Client: What is the target?

Consultant: A Campylobacter toxin of the YafQ family, from a type II toxin-antitoxin system.

Client: Here are the sequences, with nanobody residues numbered sequentially along the chain.

Target: MSREILFTKSYKKDIKKYKNKPEILKEINEVINKLARDEVLEPRFFDHQLKGNESEFRECHIKPDLLLKYKKNDVLFILIAVRLGLHSQIF

Starting nanobody: QVQLVESGGGLAQAGGSLRLSCAASGRTFSDRLMAWFRQPPGKEREFVAAGVWFLGLTYYADSVKGRFTISRDNAKNTVYLQMNSLKPEDTAVYYCAAAYGIFIHDERDVNYWGQGTQVTVSS

Predicted complex (target, then binder):
Amino acid sequence: MSREILFTKSYKKDIKKYKNKPEILKEINEVINKLARDEVLEPRFFDHQLKGNESEFRECHIKPDLLLKYKKNDVLFILIAVRLGLHSQIF
Amino acid sequence: QVQLVESGGGLAQAGGSLRLSCAASGRTFSDRLMAWFRQPPGKEREFVAAGVWFLGLTYYADSVKGRFTISRDNAKNTVYLQMNSLKPEDTAVYYCAAAYGIFIHDERDVNYWGQGTQVTVSS
């Protein structure tokens, strides 16, 4: 059973940078679908909760230099992709 | 919570054209990947075409490139498959599909299926 996936306006802008890079798009898609199915990501993705005023969000490394910021809402059964990019671009 | 209803199938002669429509109901089509699959007689269902419009991307199976075009009318929540230069091997049940992702590798990536519409191409 898979969560509905929602994209923020910021995420949609972020991912456009990769529209001509199909291998990266495949990797992004695979991770997001795993998260939507509530699959446990392998340790190499460094999936973790963010701290402080961002504690409602989680982050994982699709690639060492490509980060996904996301959150899950269990009441609505959704996954929200919030931001995507290099560490310097989203932090 | 999403229904997909195909229409526009029927009988065509080789070299002819048909246009399939997929009307979507429910709340969710501006950001969804929309696709067409087909199941030829006695064969497994296979990918035909997909679109992710907010990225400006479309994908086609090699067997239909240059002959088929996927398009969307957002005002009507409808996706189309224009099929030109039809061949007998295009005979299949055609299915509309929707997915939350931005890429379809196989059927397992599909979240919603339509009921299918028959396309028959005679020689």

Where is the site?

Consultant: On the target's N-terminal strand and the helices that follow. All structures and binding outcomes here are computed, not measured.

Client: The first design makes Y100H, G101H and I102L in CDR3. Y100 rests on target R3, E4 and I5, G101 grazes N29 and N33, and I102 meets F7, L25 and N29.

Consultant: It is a poorer predicted binder than the start, with no reliable pose. Leucine branches differently from isoleucine and may fit less well, but the mutations cannot be separated.

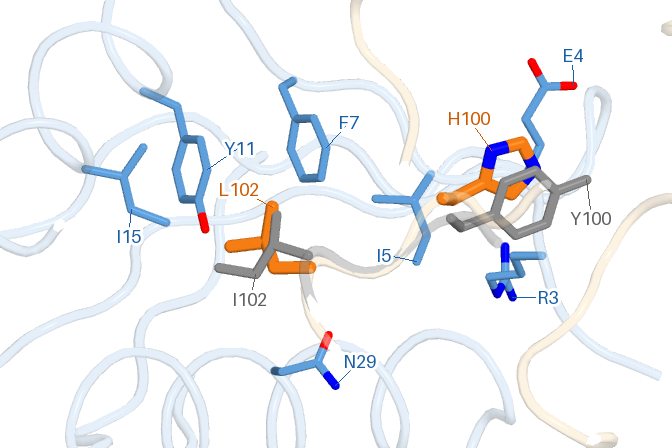
I102L and Y100H near target E4, I5 and F7, with old side chains gray, new ones orange and target residues blue. The close-ups each come from a single predicted structure, whose polar contacts are dashed; the text follows the consensus of the predictions, so the two can differ.

Client: What about Y100H and G101H with H105F? H105 only brushes target K26.

Consultant: This is less likely to bind, by the model. Its placement is uncertain, so contacts offer no explanation.

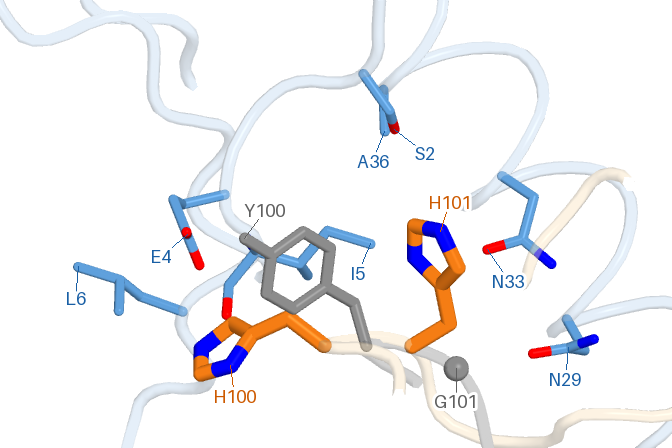
Y100H and G101H near target I5, N29 and N33.

Client: And G101H and I102L with D106S? D106 has no steady partner.

Consultant: Expect a much weaker binder, without a settled pose. D106 might support the loop's shape indirectly.

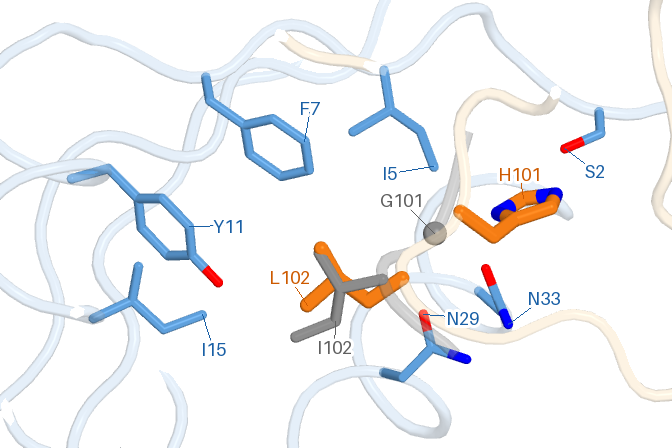
I102L and G101H near target F7, Y11 and N33.

Client: Suppose that pair comes with I104V, at another position without lasting contact?

Consultant: Again the predicted binder is poorer and hard to place. I102L recurs, though never alone.

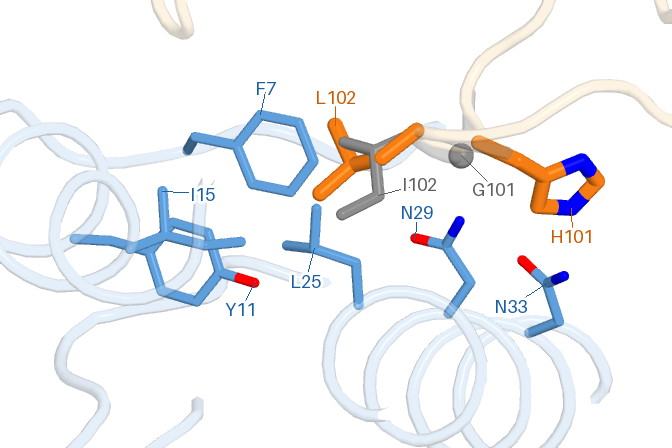
I102L and G101H near target F7, L25 and N29.

Client: Next come F54L, Y100V and G101D. F54, in CDR2, lies against target F7 and K12.

Consultant: By the model, binding is far less likely. No clear pose emerges, but trading two rings for smaller side chains plausibly costs packing surface.

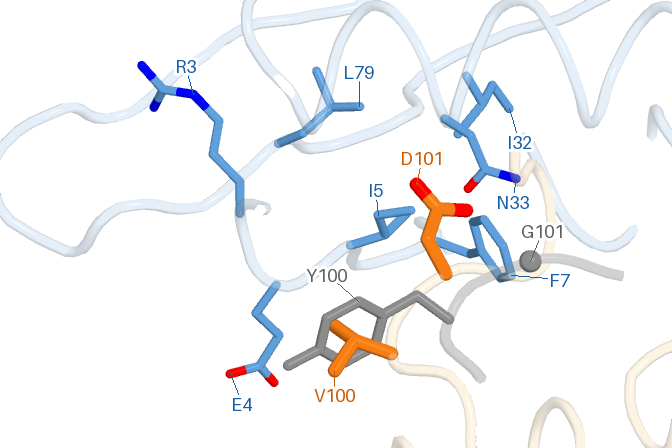
Y100V and G101D, overlaid on the earlier pose, near target E4, I5 and N33.

Client: How about L55Q, Y100L and F103R? L55 contacts target I15 and K16, while F103 contacts K26 and N29.

Consultant: That is a much poorer predicted binder, with no dependable pose. Glutamine and arginine may be ill suited to replacing nonpolar contacts beside lysines.

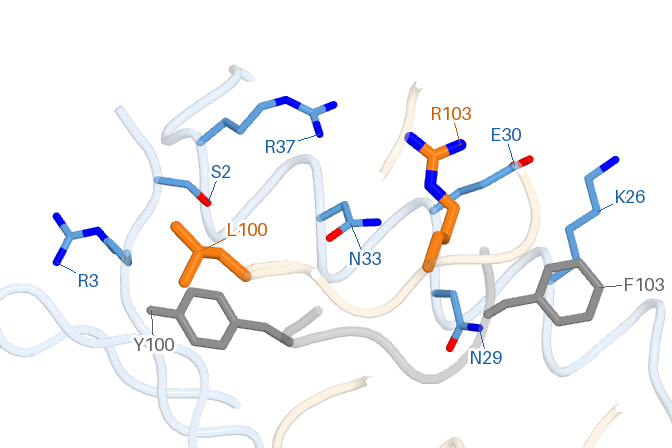
F103R and Y100L near target R3, K26 and N29.

Client: And L55Y, Y100P and F103Y at those same contacts?

Consultant: A weaker binder is expected, its position unresolved. Proline may constrain CDR3, and the tyrosines add hydroxyls that could lack partners.

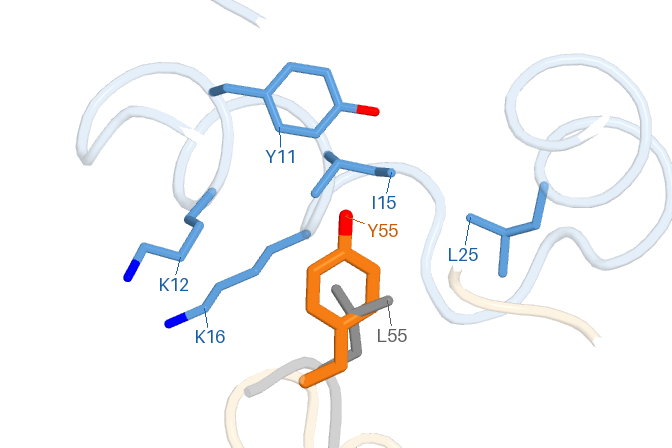
L55Y, overlaid on the earlier pose, near target I15 and K16.

Client: Now R27G, F103P and D109E. R27, in CDR1, forms a salt bridge with target E4, and D109 skims N33.

Consultant: This is far less likely to bind, by the model. The pose is uncertain, but glycine cannot keep the bridge and proline lacks the aromatic ring.

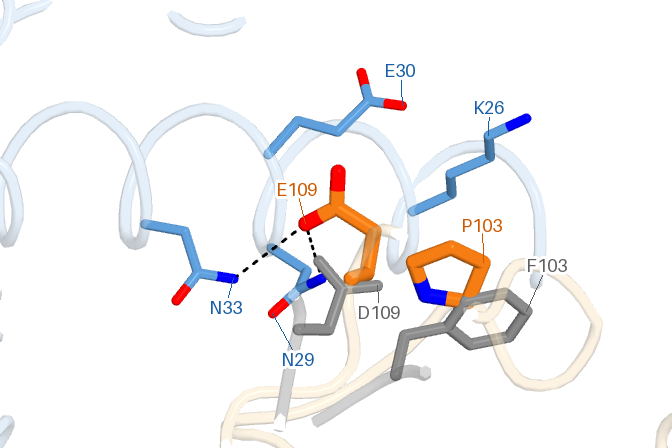
F103P and D109E near target K26, N29 and N33.

Client: What of R32Y, F54V and L57Y? R32 also pairs with target E4, and L57 lightly touches K19 and L25.

Consultant: The predicted binder is much poorer, with no trustworthy placement. Losing a charge pair and shrinking F54 could both contribute.

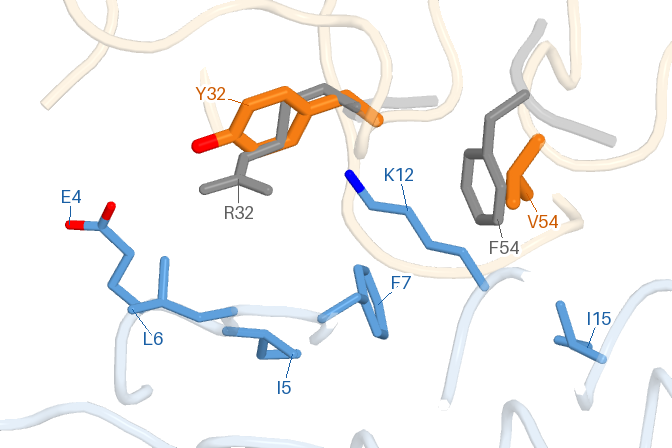
F54V and R32Y near target E4, F7 and K12.

Client: Then R27K, D109Y and N111S? N111 makes no regular contact.

Consultant: It is expected to bind more weakly and has no firm pose. Lysine keeps the charge, so arginine's geometry may matter, or tyrosine may be too bulky at 109.

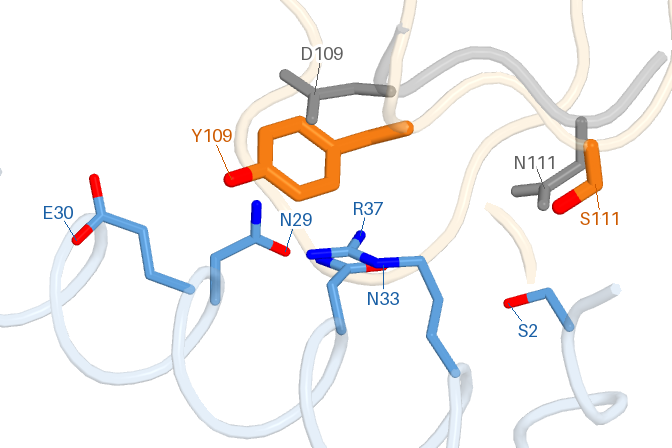
D109Y and N111S near target N29, E30 and N33.

Client: And D31T, H105I and N111D? D31 forms a salt bridge with target K12.

Consultant: The model makes binding far less likely and cannot settle on a pose. Threonine gives up the charge pair, one possible cause.

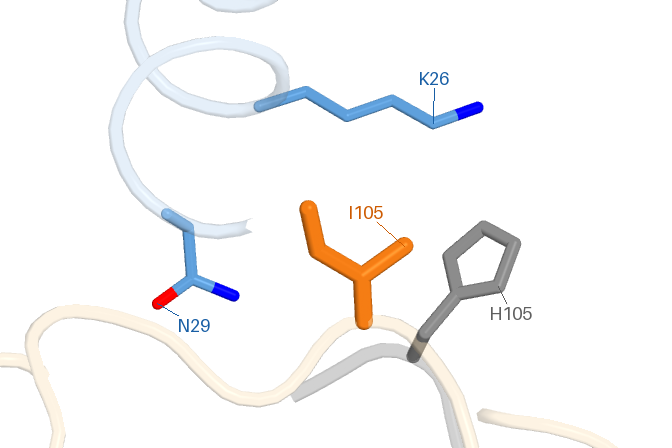
H105I near target K26 and N29.

Client: Next are L33S, G101H and H105F. Binder L33 has no steady contact, and the other two barely reach the target.

Consultant: This is a better predicted binder and becomes the running best. H101 packs against target I5 and N33, hydrogen-bonding to N33, while F105 covers L25, K26 and N29. Binder R32 trades its E4 bridge for contact with F7 and the I5 backbone.

Filling two underused positions probably helps. Yet both mutations appear in the second design, so context matters: this one keeps Y100 and adds S33, which has no steady contact itself.

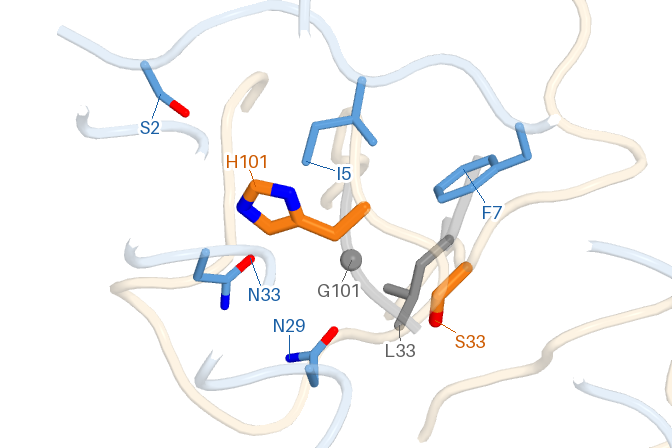
G101H and L33S near target I5, N29 and N33.

Client: On that background, what about R32K, I102L and D106S? I102 now sits against target F7 and Y11.

Consultant: Expect a much weaker binder than the running best, with no reliable pose. Every design with I102L loses ground, suggesting that isoleucine's shape suits this aromatic patch.

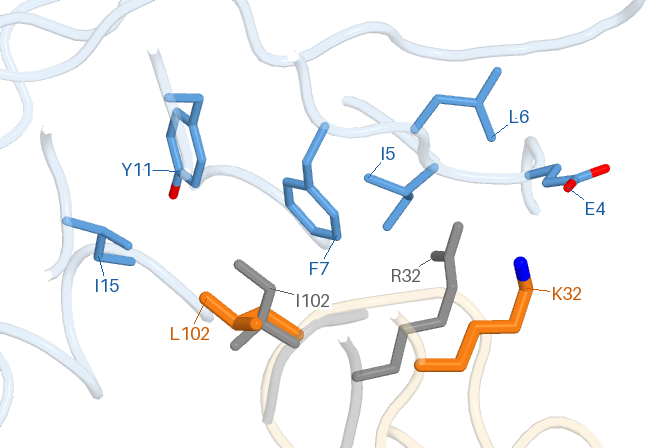
I102L and R32K near target I5, F7 and Y11.

Client: And R32K, Y100F and F103W? Y100 still meets target R3, E4 and I5, and F103 now meets I15, L25 and N29.

Consultant: It is a far poorer predicted binder. K32 loses steady contact, F100 keeps E4 and I5, and W103 lies on L25, K26 and N29. Binder I102 leaves F7, and F105 leaves K26 and N29, so the larger tryptophan may displace its neighbors.

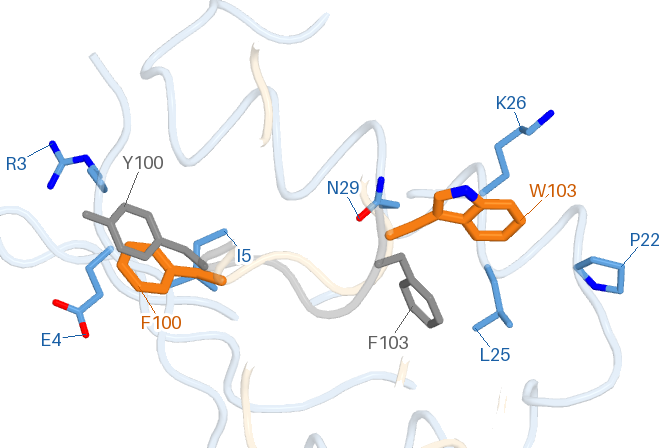
Y100F and F103W near target I5, L25 and K26.

Client: What about L55W, F103S and F105Y? L55 now touches target K16 and K19, and F105 spans L25, K26 and N29.

Consultant: Binding is much less likely, by the model, and the pose is unclear. Serine probably leaves F103's nonpolar patch uncovered, though the two enlarged side chains may also interfere.

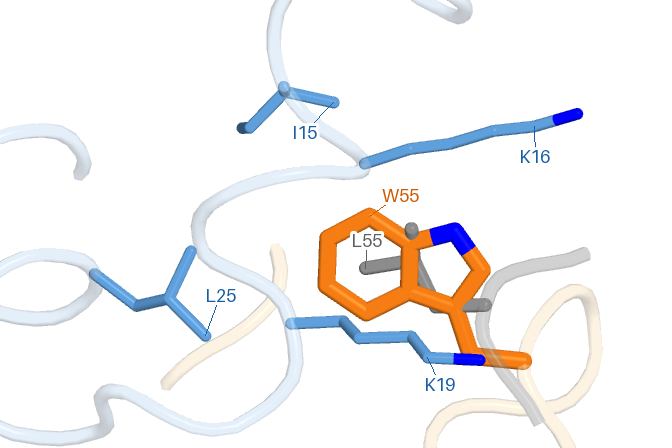
L55W near target I15, K16 and K19.

Client: And R32K, Y100H and I104V? R32 holds the target's I5 backbone and F7, Y100 lies along R3 to I5, and I104 remains unengaged.

Consultant: This is expected to be a stronger binder, and it becomes the running best. K32 just grazes E4, H100 packs on E4 and I5, and V104 has no steady partner. Binder H101 leaves I5 and gains a hydrogen bond to N29, F103 reaches K19, and F105 loses N29. The smaller ring at 100 may let CDR3 settle differently, but each mutation also occurs in poorer designs, so none earns credit alone.

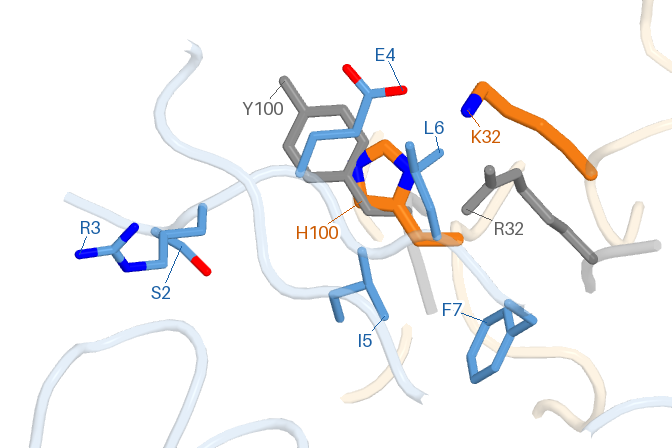
Y100H and R32K near target E4, I5 and F7.

Client: Which design is best overall?

Consultant: That last one, carrying R32K, L33S, Y100H, G101H, I104V and H105F. It is a far better predicted binder than the start, with a moderately confident interface.

Final nanobody: QVQLVESGGGLAQAGGSLRLSCAASGRTFSDKSMAWFRQPPGKEREFVAAGVWFLGLTYYADSVKGRFTISRDNAKNTVYLQMNSLKPEDTAVYYCAAAHHIFVFDERDVNYWGQGTQVTVSS

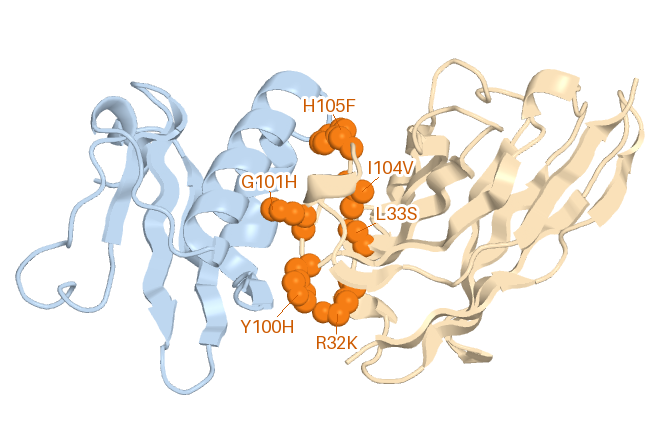
The final complex, with the target pale blue, the binder pale orange and side chains changed from the start as orange spheres.

Client: So what does this target want from a binder?

Consultant: The predictions favor a nonpolar CDR3 core: isoleucine at 102 against target F7, Y11 and I15, phenylalanine at 103 against I15, K19 and L25, and phenylalanine at 105 against P22, L25 and K26. Beside it they favor histidine at 100 along E4 and I5, and hydrogen bonds from binder H101 to target N29 and N33 and from binder D109 to N29. At the edges, binder R27 pairs with E4, while F54 and L55 rest on K12 and K16.

They disfavor leucine at 102, replacing F103, shrinking F54, and changing R27, L55 or D109. Since mutations always come in groups, these preferences describe combinations more securely than single residues.